Side-chain preferences of a nanobody at the surface of a Myxococcia sterol-binding protein

A phenylalanine on a short, methionine-rich helix lay at the heart of the site studied on the Myxococcia sterol-binding protein, with a strand and another helix close by. All structures and effects on binding described here came from computational prediction, and none from experiment.

Target sequence: MSEVKSTFEQIQERFDAGADLGDLAAVYVFKLGDDAGDWTLRIADGKGSVEEGAAEDGTCTINVSAENFVNMVSKKANPQMLFMTGKLKVTGNMGQALKLQKVLG

Starting nanobody sequence: QVKLQESGGGLVQPGGSLRLSCASSVPISRFFNMGWYRQAPGKQRELVAGILINGFTGYADSVKGRFTISRDDAKNTVFLQMNSLTTEDTAVYYCNAKLVGPYEEYDYWGQGTQVTVSS

Co-folded model of the target and the binder:
């Protein structure tokens, strides 16, 4: 829980510091399971925000364990390999899924 | 109905090469990912190589530098070039395609093609 929250805080800090999100418009919902819960990254107009909970207007849903999520953001795990081995699952907008690594930094 | 058909398997000596093909009954541009998996007797099916629709490729550590995955959208076919084969590469090789839906991923699998590396 605290490591997940800290990781999302790091993502928010990167967004606030002016990460290049281009013209991406997406609502990513991360479903981490267990007691780590659901989280939303809302991206529009070159800005991003992190919200706790699963947004009803989600456009791209990522199912991944909390451990793998933290490892993904810290560059200890490759999102493509997690997907190919079934440890990360994607539903919704395929094009937004392809941009996930850019979003996470 | 999506159908995947593998070909190109067979018997080869250590150090040899094989090229596997996976033909799809539908345009492969529909799939988020296509890949090759293998299963040796008594073992779990494991990733060999995958290729995302945007062209990014991933490989299992055991095959890096020896195997190359590629796609030909005009032929609706994905290939696996396997070089420098060893007996550890002996397995049934399966083609997989993953379709991303609004609420689920869908997996499609071929029937498999046997690769046997033996002197």
């Amino acid at each position: 829980m605290s490591e997940v929250k800290s990781t999302f805080e790091q993502i928010q800090e990167r967004f606030d510091a002016g990460a290049d999100l281009g013209d991406l418009a997406a609502v990513y919902v991360f479903k981490l399971g267990d007691d780590a819960g659901d989280w939303t990254l809302r991206i529009a107009d070159g800005k991003g925000s992190v919200e706790e909970g699963a947004a009803e207007d989600g456009t791209c849903t990522i199912n991944v364990s909390a451990e793998n999520f933290v490892n993904m953001v810290s560059k200890k795990a490759n999102p493509q390999m997690l997907f190919m081995t079934g440890k990360l699952k994607v539903t919704g907008n395929m094009g937004q899924a392809l941009k996930l690594q850019k979003v996470l930094g | 109905q999506v159908k995947l058909q593998e070909s190109g398997g067979g018997l080869v000596q250590p150090g040899g090469s094989l090229r596997l093909s996976c033909a799809s009954s539908v345009p492969i541009s529909r799939f988020f990912n296509m890949g090759w998996y293998r299963q040796a007797p008594g073992k779990q099916r494991e990733l060999v190589a995958g290729i995302l629709i945007n062209g990014f490729t991933g490989y299992a550590d055991s095959v890096k530098g020896r195997f190359t995955i590629s796609r030909d959208d005009a032929k609706n076919t994905v290939f696996l070039q396997m070089n420098s084969l060893t007996t550890e590469d002996t397995a049934v090789y399966y083609c997989n395609a993953k379709l991303v839906g609004p609420y689920e991923e869908y997996d499609y699998w071929g029937q498999g093609t046997q690769v046997t590396v033996s002197s």

Residues were numbered sequentially along each chain, without an antibody scheme. The target's central helix presented Q80, M81, F83, M84 and T85, preceded by loop residue N78. The strand ran from K89 to T91, followed by G92, and the other helix contributed M94, A97 and L98. Each mutant was built on the working design, the best binder up to that point, and compared with it.

T57D altered a CDR2 threonine that only grazed target Q80. The mutant was predicted to underperform the working design by a wide margin. The aspartate made no stable target contact, and binder N33 lost its packing on M84. A new charge may have disturbed the loop, although so marginal a contact explained little.

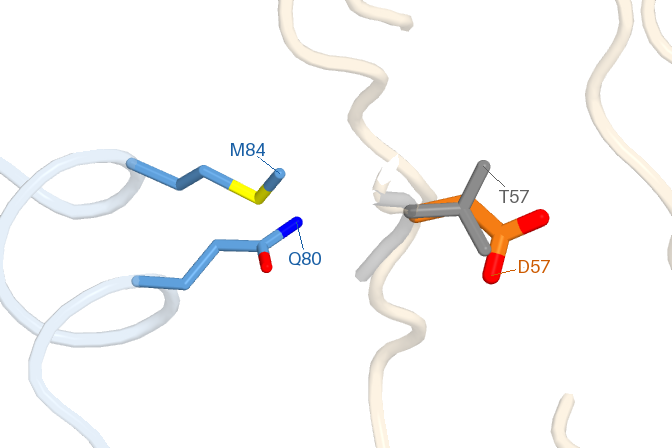
T57D beside target Q80 and M84, with the old side chain in gray, the new one in orange and target residues in blue. Dashes in these pictures mark polar contacts in a single prediction; only those that persist from model to model count as bonds in the text.

L52T replaced a CDR2 leucine that rested on target Q80, F83 and M84. The modelled hold on the target became much weaker. No reliable pose emerged, and threonine was probably too short and polar to cover this largely hydrophobic patch.

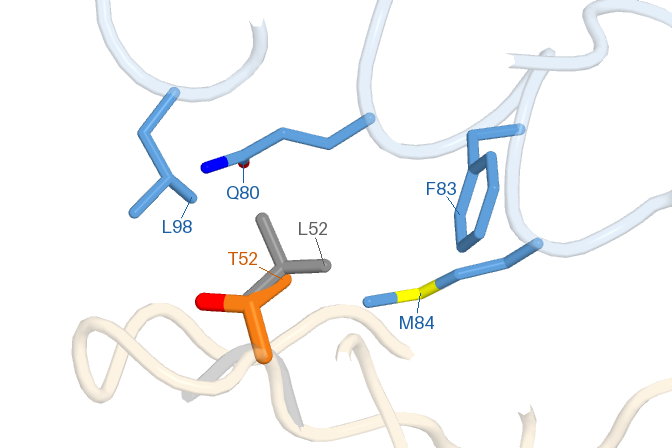
L52T laid onto the earlier design's pose, with target Q80, F83, M84 and L98.

F56Y added a hydroxyl to a CDR2 ring lying against target Q80. The computed verdict on binding was favorable, and the mutation was carried forward. The tyrosine retained Q80 and formed a hydrogen bond to target N78, suggesting that the hydroxyl found a polar partner without displacing the ring.

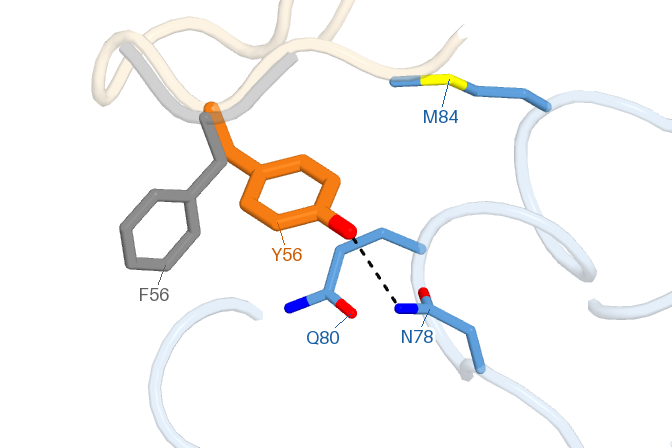
F56Y with target N78, Q80 and M84.

E105V changed a CDR3 glutamate that packed against target K89 and V90 and hydrogen-bonded to the V90 backbone. It was predicted to be highly unfavorable for binding. The mutant could not be placed with confidence, plausibly because valine lacked both the reach and the polar tip needed for that bond.

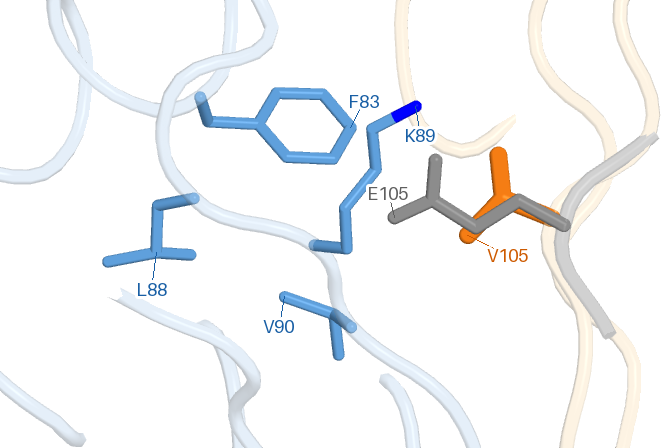
E105V superimposed on the earlier design's pose, with target F83, L88, K89 and V90.

G50A put a methyl group on a CDR2 glycine that scarcely met target M84. In the working design, this appeared very damaging to predicted binding. The alanine packed on M84, but binder N33 lost that residue and framework L47 lost M81 and T85. Even a methyl seemed enough to push the helix away from its other partners.

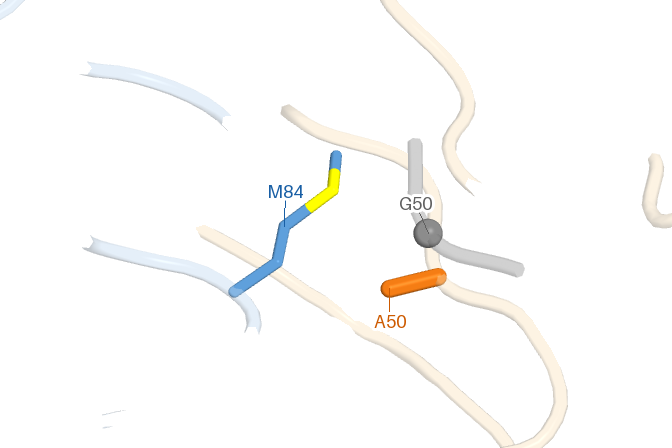
G50A next to target M84.

L52M exchanged the leucine on target Q80, F83 and M84 for methionine. Modelled binding was enhanced, and the mutation joined F56Y in the working design. The same target residues were contacted, so the gain may have reflected a closer fit by a longer, more flexible hydrophobic chain.

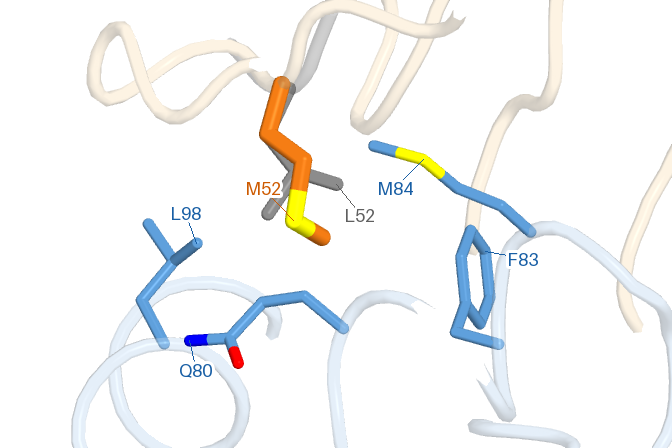
L52M with target Q80, F83, M84 and L98.

F32Y hydroxylated the CDR1 phenylalanine seated among target F83, M94, A97 and L98. This binder was predicted to fall far behind the working design. The tyrosine kept only M94, and although binder V100 gained F83, both I53 and N54 lost L98. The nonpolar hollow apparently had no room or partner for a hydroxyl.

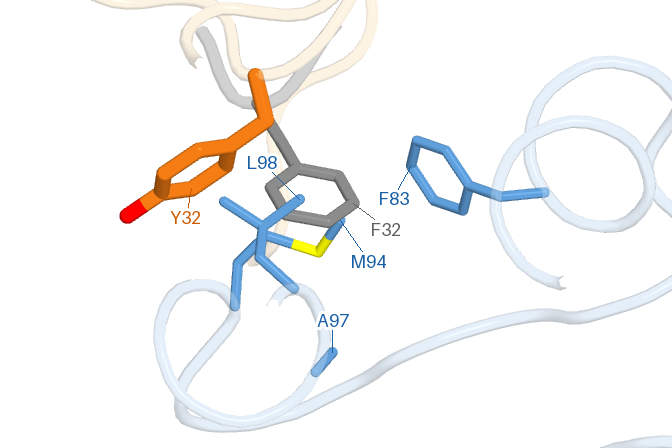
F32Y among target F83, M94, A97 and L98.

F32M+G50R changed that same phenylalanine together with the glycine bordering target M84. The computed hold on the target was far weaker, and no trustworthy pose was found. Arginine was a likely culprit where even alanine had fared badly, but the effect of the methionine could not be separated.

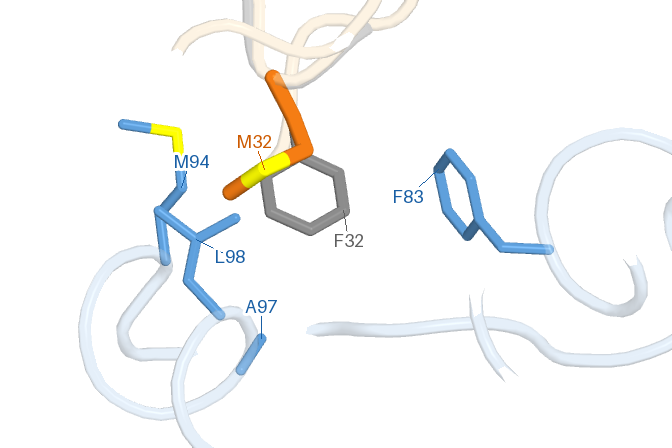
F32M from the double mutant, laid onto the earlier design's pose, with target F83, M94, A97 and L98.

F32W enlarged the ring lodged between target F83, M94, A97 and L98. The predicted verdict was strongly unfavorable. Tryptophan kept these partners and reached V90 as well, yet binder M52 lost F83 and N54 lost L98. The larger ring probably wedged the surfaces apart, gaining contact at its neighbors' expense.

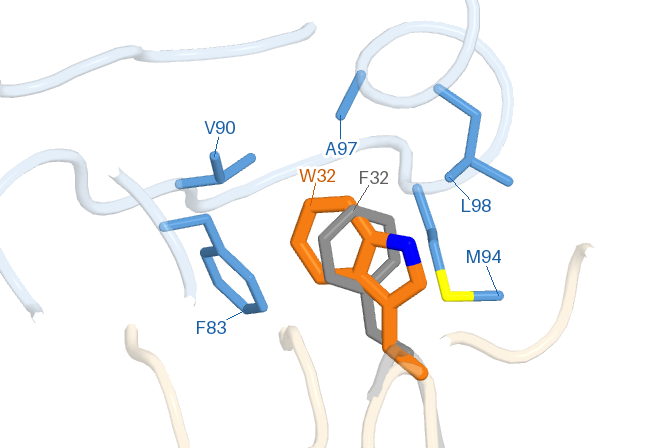
F32W with target F83, V90, M94, A97 and L98.

N33A+V100I shortened a CDR1 asparagine touching target F83 and M84 and lengthened a CDR3 valine touching V90 and T91. The pair was about neutral for modelled binding and was not retained. A33 kept only F83, while I100 kept V90 and traded T91 for M94. Either both mutations were tolerated or their effects cancelled.

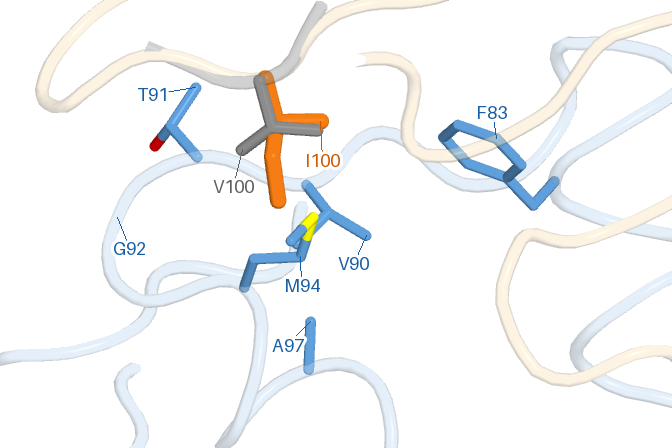
V100I from the double mutant, with target F83, V90, T91, G92, M94 and A97.

G101H gave a side chain to the CDR3 glycine whose backbone hydrogen-bonded to that of target G92. It appeared detrimental to the working design's predicted binding. The backbone bond survived, but binder M52 lost F83. Histidine added no contact and may have strained a loop shape better suited to glycine.

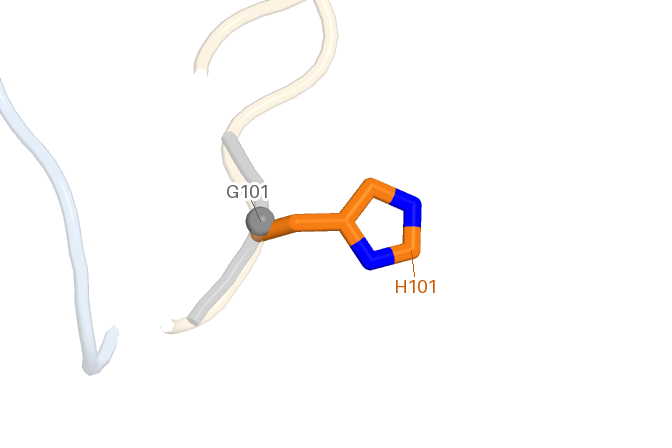
G101H, with no target residue near enough to be drawn.

Y59W+G101R combined a mutation at that glycine with one at a CDR2 tyrosine that just brushed target M81. Computed binding was greatly diminished. W59 remained marginal and R101 kept the backbone bond to G92, so the contacts did not explain the loss. Removing the glycine may again have contributed.

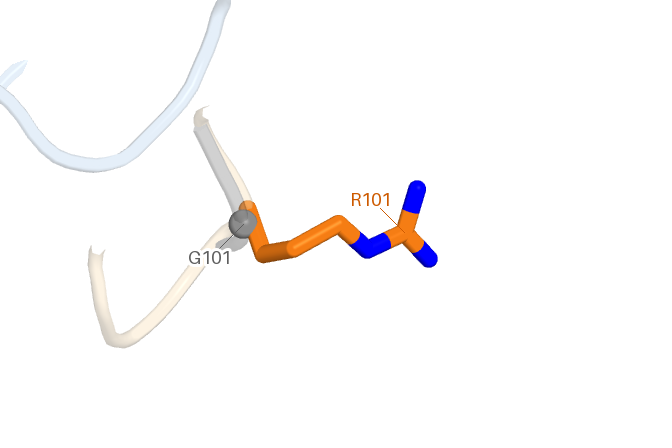
G101R from the double mutant, with no target residue within drawing range.

N54Y replaced a CDR2 asparagine that leaned on target L98. The mutant was expected to bind less well than the working design. Tyrosine still met L98, and binder P102 gained a backbone hydrogen bond to G92, leaving the decline without an evident cause in the contacts.

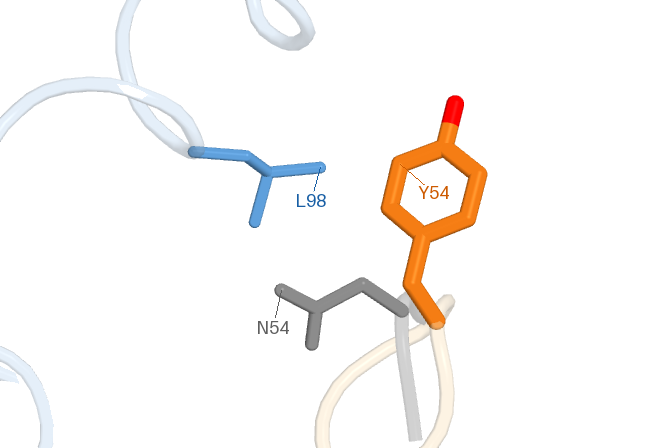
N54Y beside target L98.

F32W+Y59D altered the phenylalanine on target F83, M94, A97 and L98 along with the tyrosine at the fringe of M81. The predicted hold on the target was much weaker. W32 retained the phenylalanine's partners and D59 hardly reached M81. Since tryptophan alone had already been costly, the result said little about the aspartate.

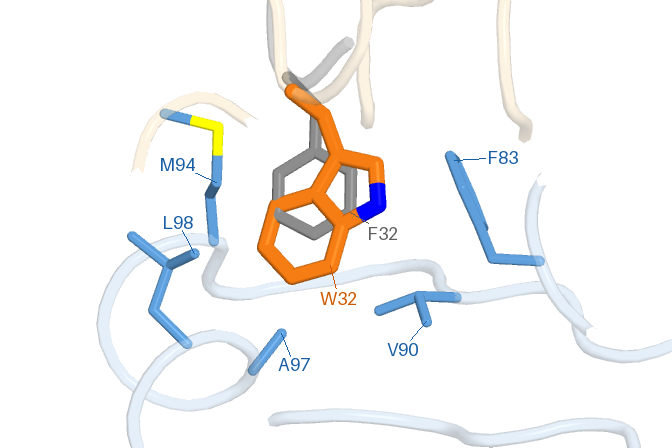
F32W from the double mutant, with target F83, V90, M94, A97 and L98.

F32I+E105Q changed the same phenylalanine and the glutamate that packed on target K89 and bonded to the V90 backbone. The modelled verdict was favorable, and both mutations entered the working design. I32 held F83, M94 and L98 but gave up A97, while Q105 preserved the glutamate's interactions and also packed on F83. A compact hydrophobe may have eased crowding, and an uncharged amide may have suited the space beside F83, but neither mutation was tested alone.

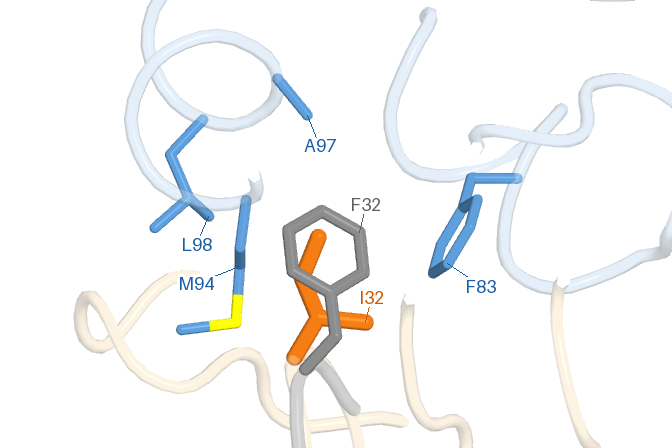
F32I from the double mutant, with target F83, M94, A97 and L98.

I51P introduced proline at a CDR2 isoleucine that made only glancing contact with target M84. It was predicted to be severely unfavorable for binding, and no dependable pose resulted. Proline, which restricts the backbone and lacks an amide hydrogen, probably distorted the segment supporting M52.

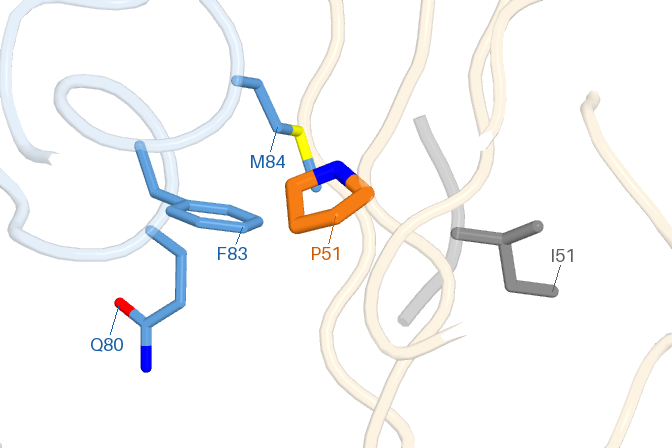
I51P superimposed on the earlier design's pose, with target Q80, F83 and M84.

The best design overall was F32I+L52M+F56Y+E105Q. It was predicted to bind far better than the starting nanobody, with a confidently modelled interface.

Final nanobody sequence: QVKLQESGGGLVQPGGSLRLSCASSVPISRFINMGWYRQAPGKQRELVAGIMINGYTGYADSVKGRFTISRDDAKNTVFLQMNSLTTEDTAVYYCNAKLVGPYEQYDYWGQGTQVTVSS

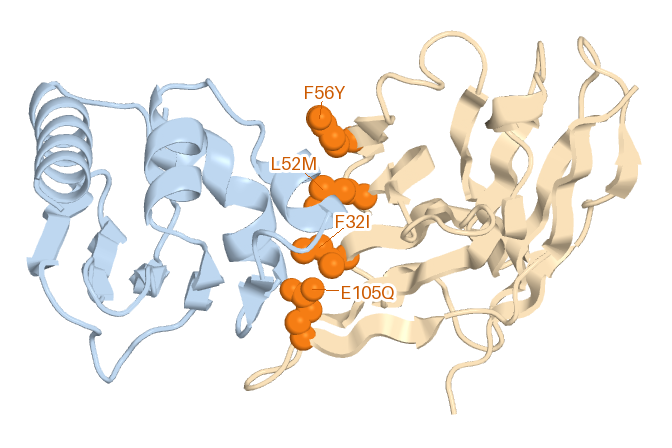
The whole final complex, with the target in pale blue, the binder in pale orange and the side chains that differ from the start as orange spheres.

Taken together, the predictions favored close, mainly hydrophobic coverage of target F83 and M84, bordered by hydrogen bonds. Binder position 52 did best with methionine across Q80, F83 and M84, and position 32 with a nonpolar side chain no larger than phenylalanine against F83, M94 and L98. Tyrosine was preferred at 56, within reach of N78. Position 105 appeared to need a long polar side chain able to bond to the V90 backbone, and glutamine there, paired with isoleucine at 32, gave the best combination. The interface also retained binder N33 and K98 on F83, Y37 and L47 on the central helix, I53 and N54 on L98, V100 on the strand and G101 against G92.

The predictions argued against tyrosine or tryptophan at 32, threonine at 52, valine at 105 and tyrosine at 54, and they favored keeping the glycines at 50 and 101. Proline at 51 and aspartate at 57 were also strongly disfavored, even though the residues they replaced hardly met the target, and neither mutant that altered Y59 fared well.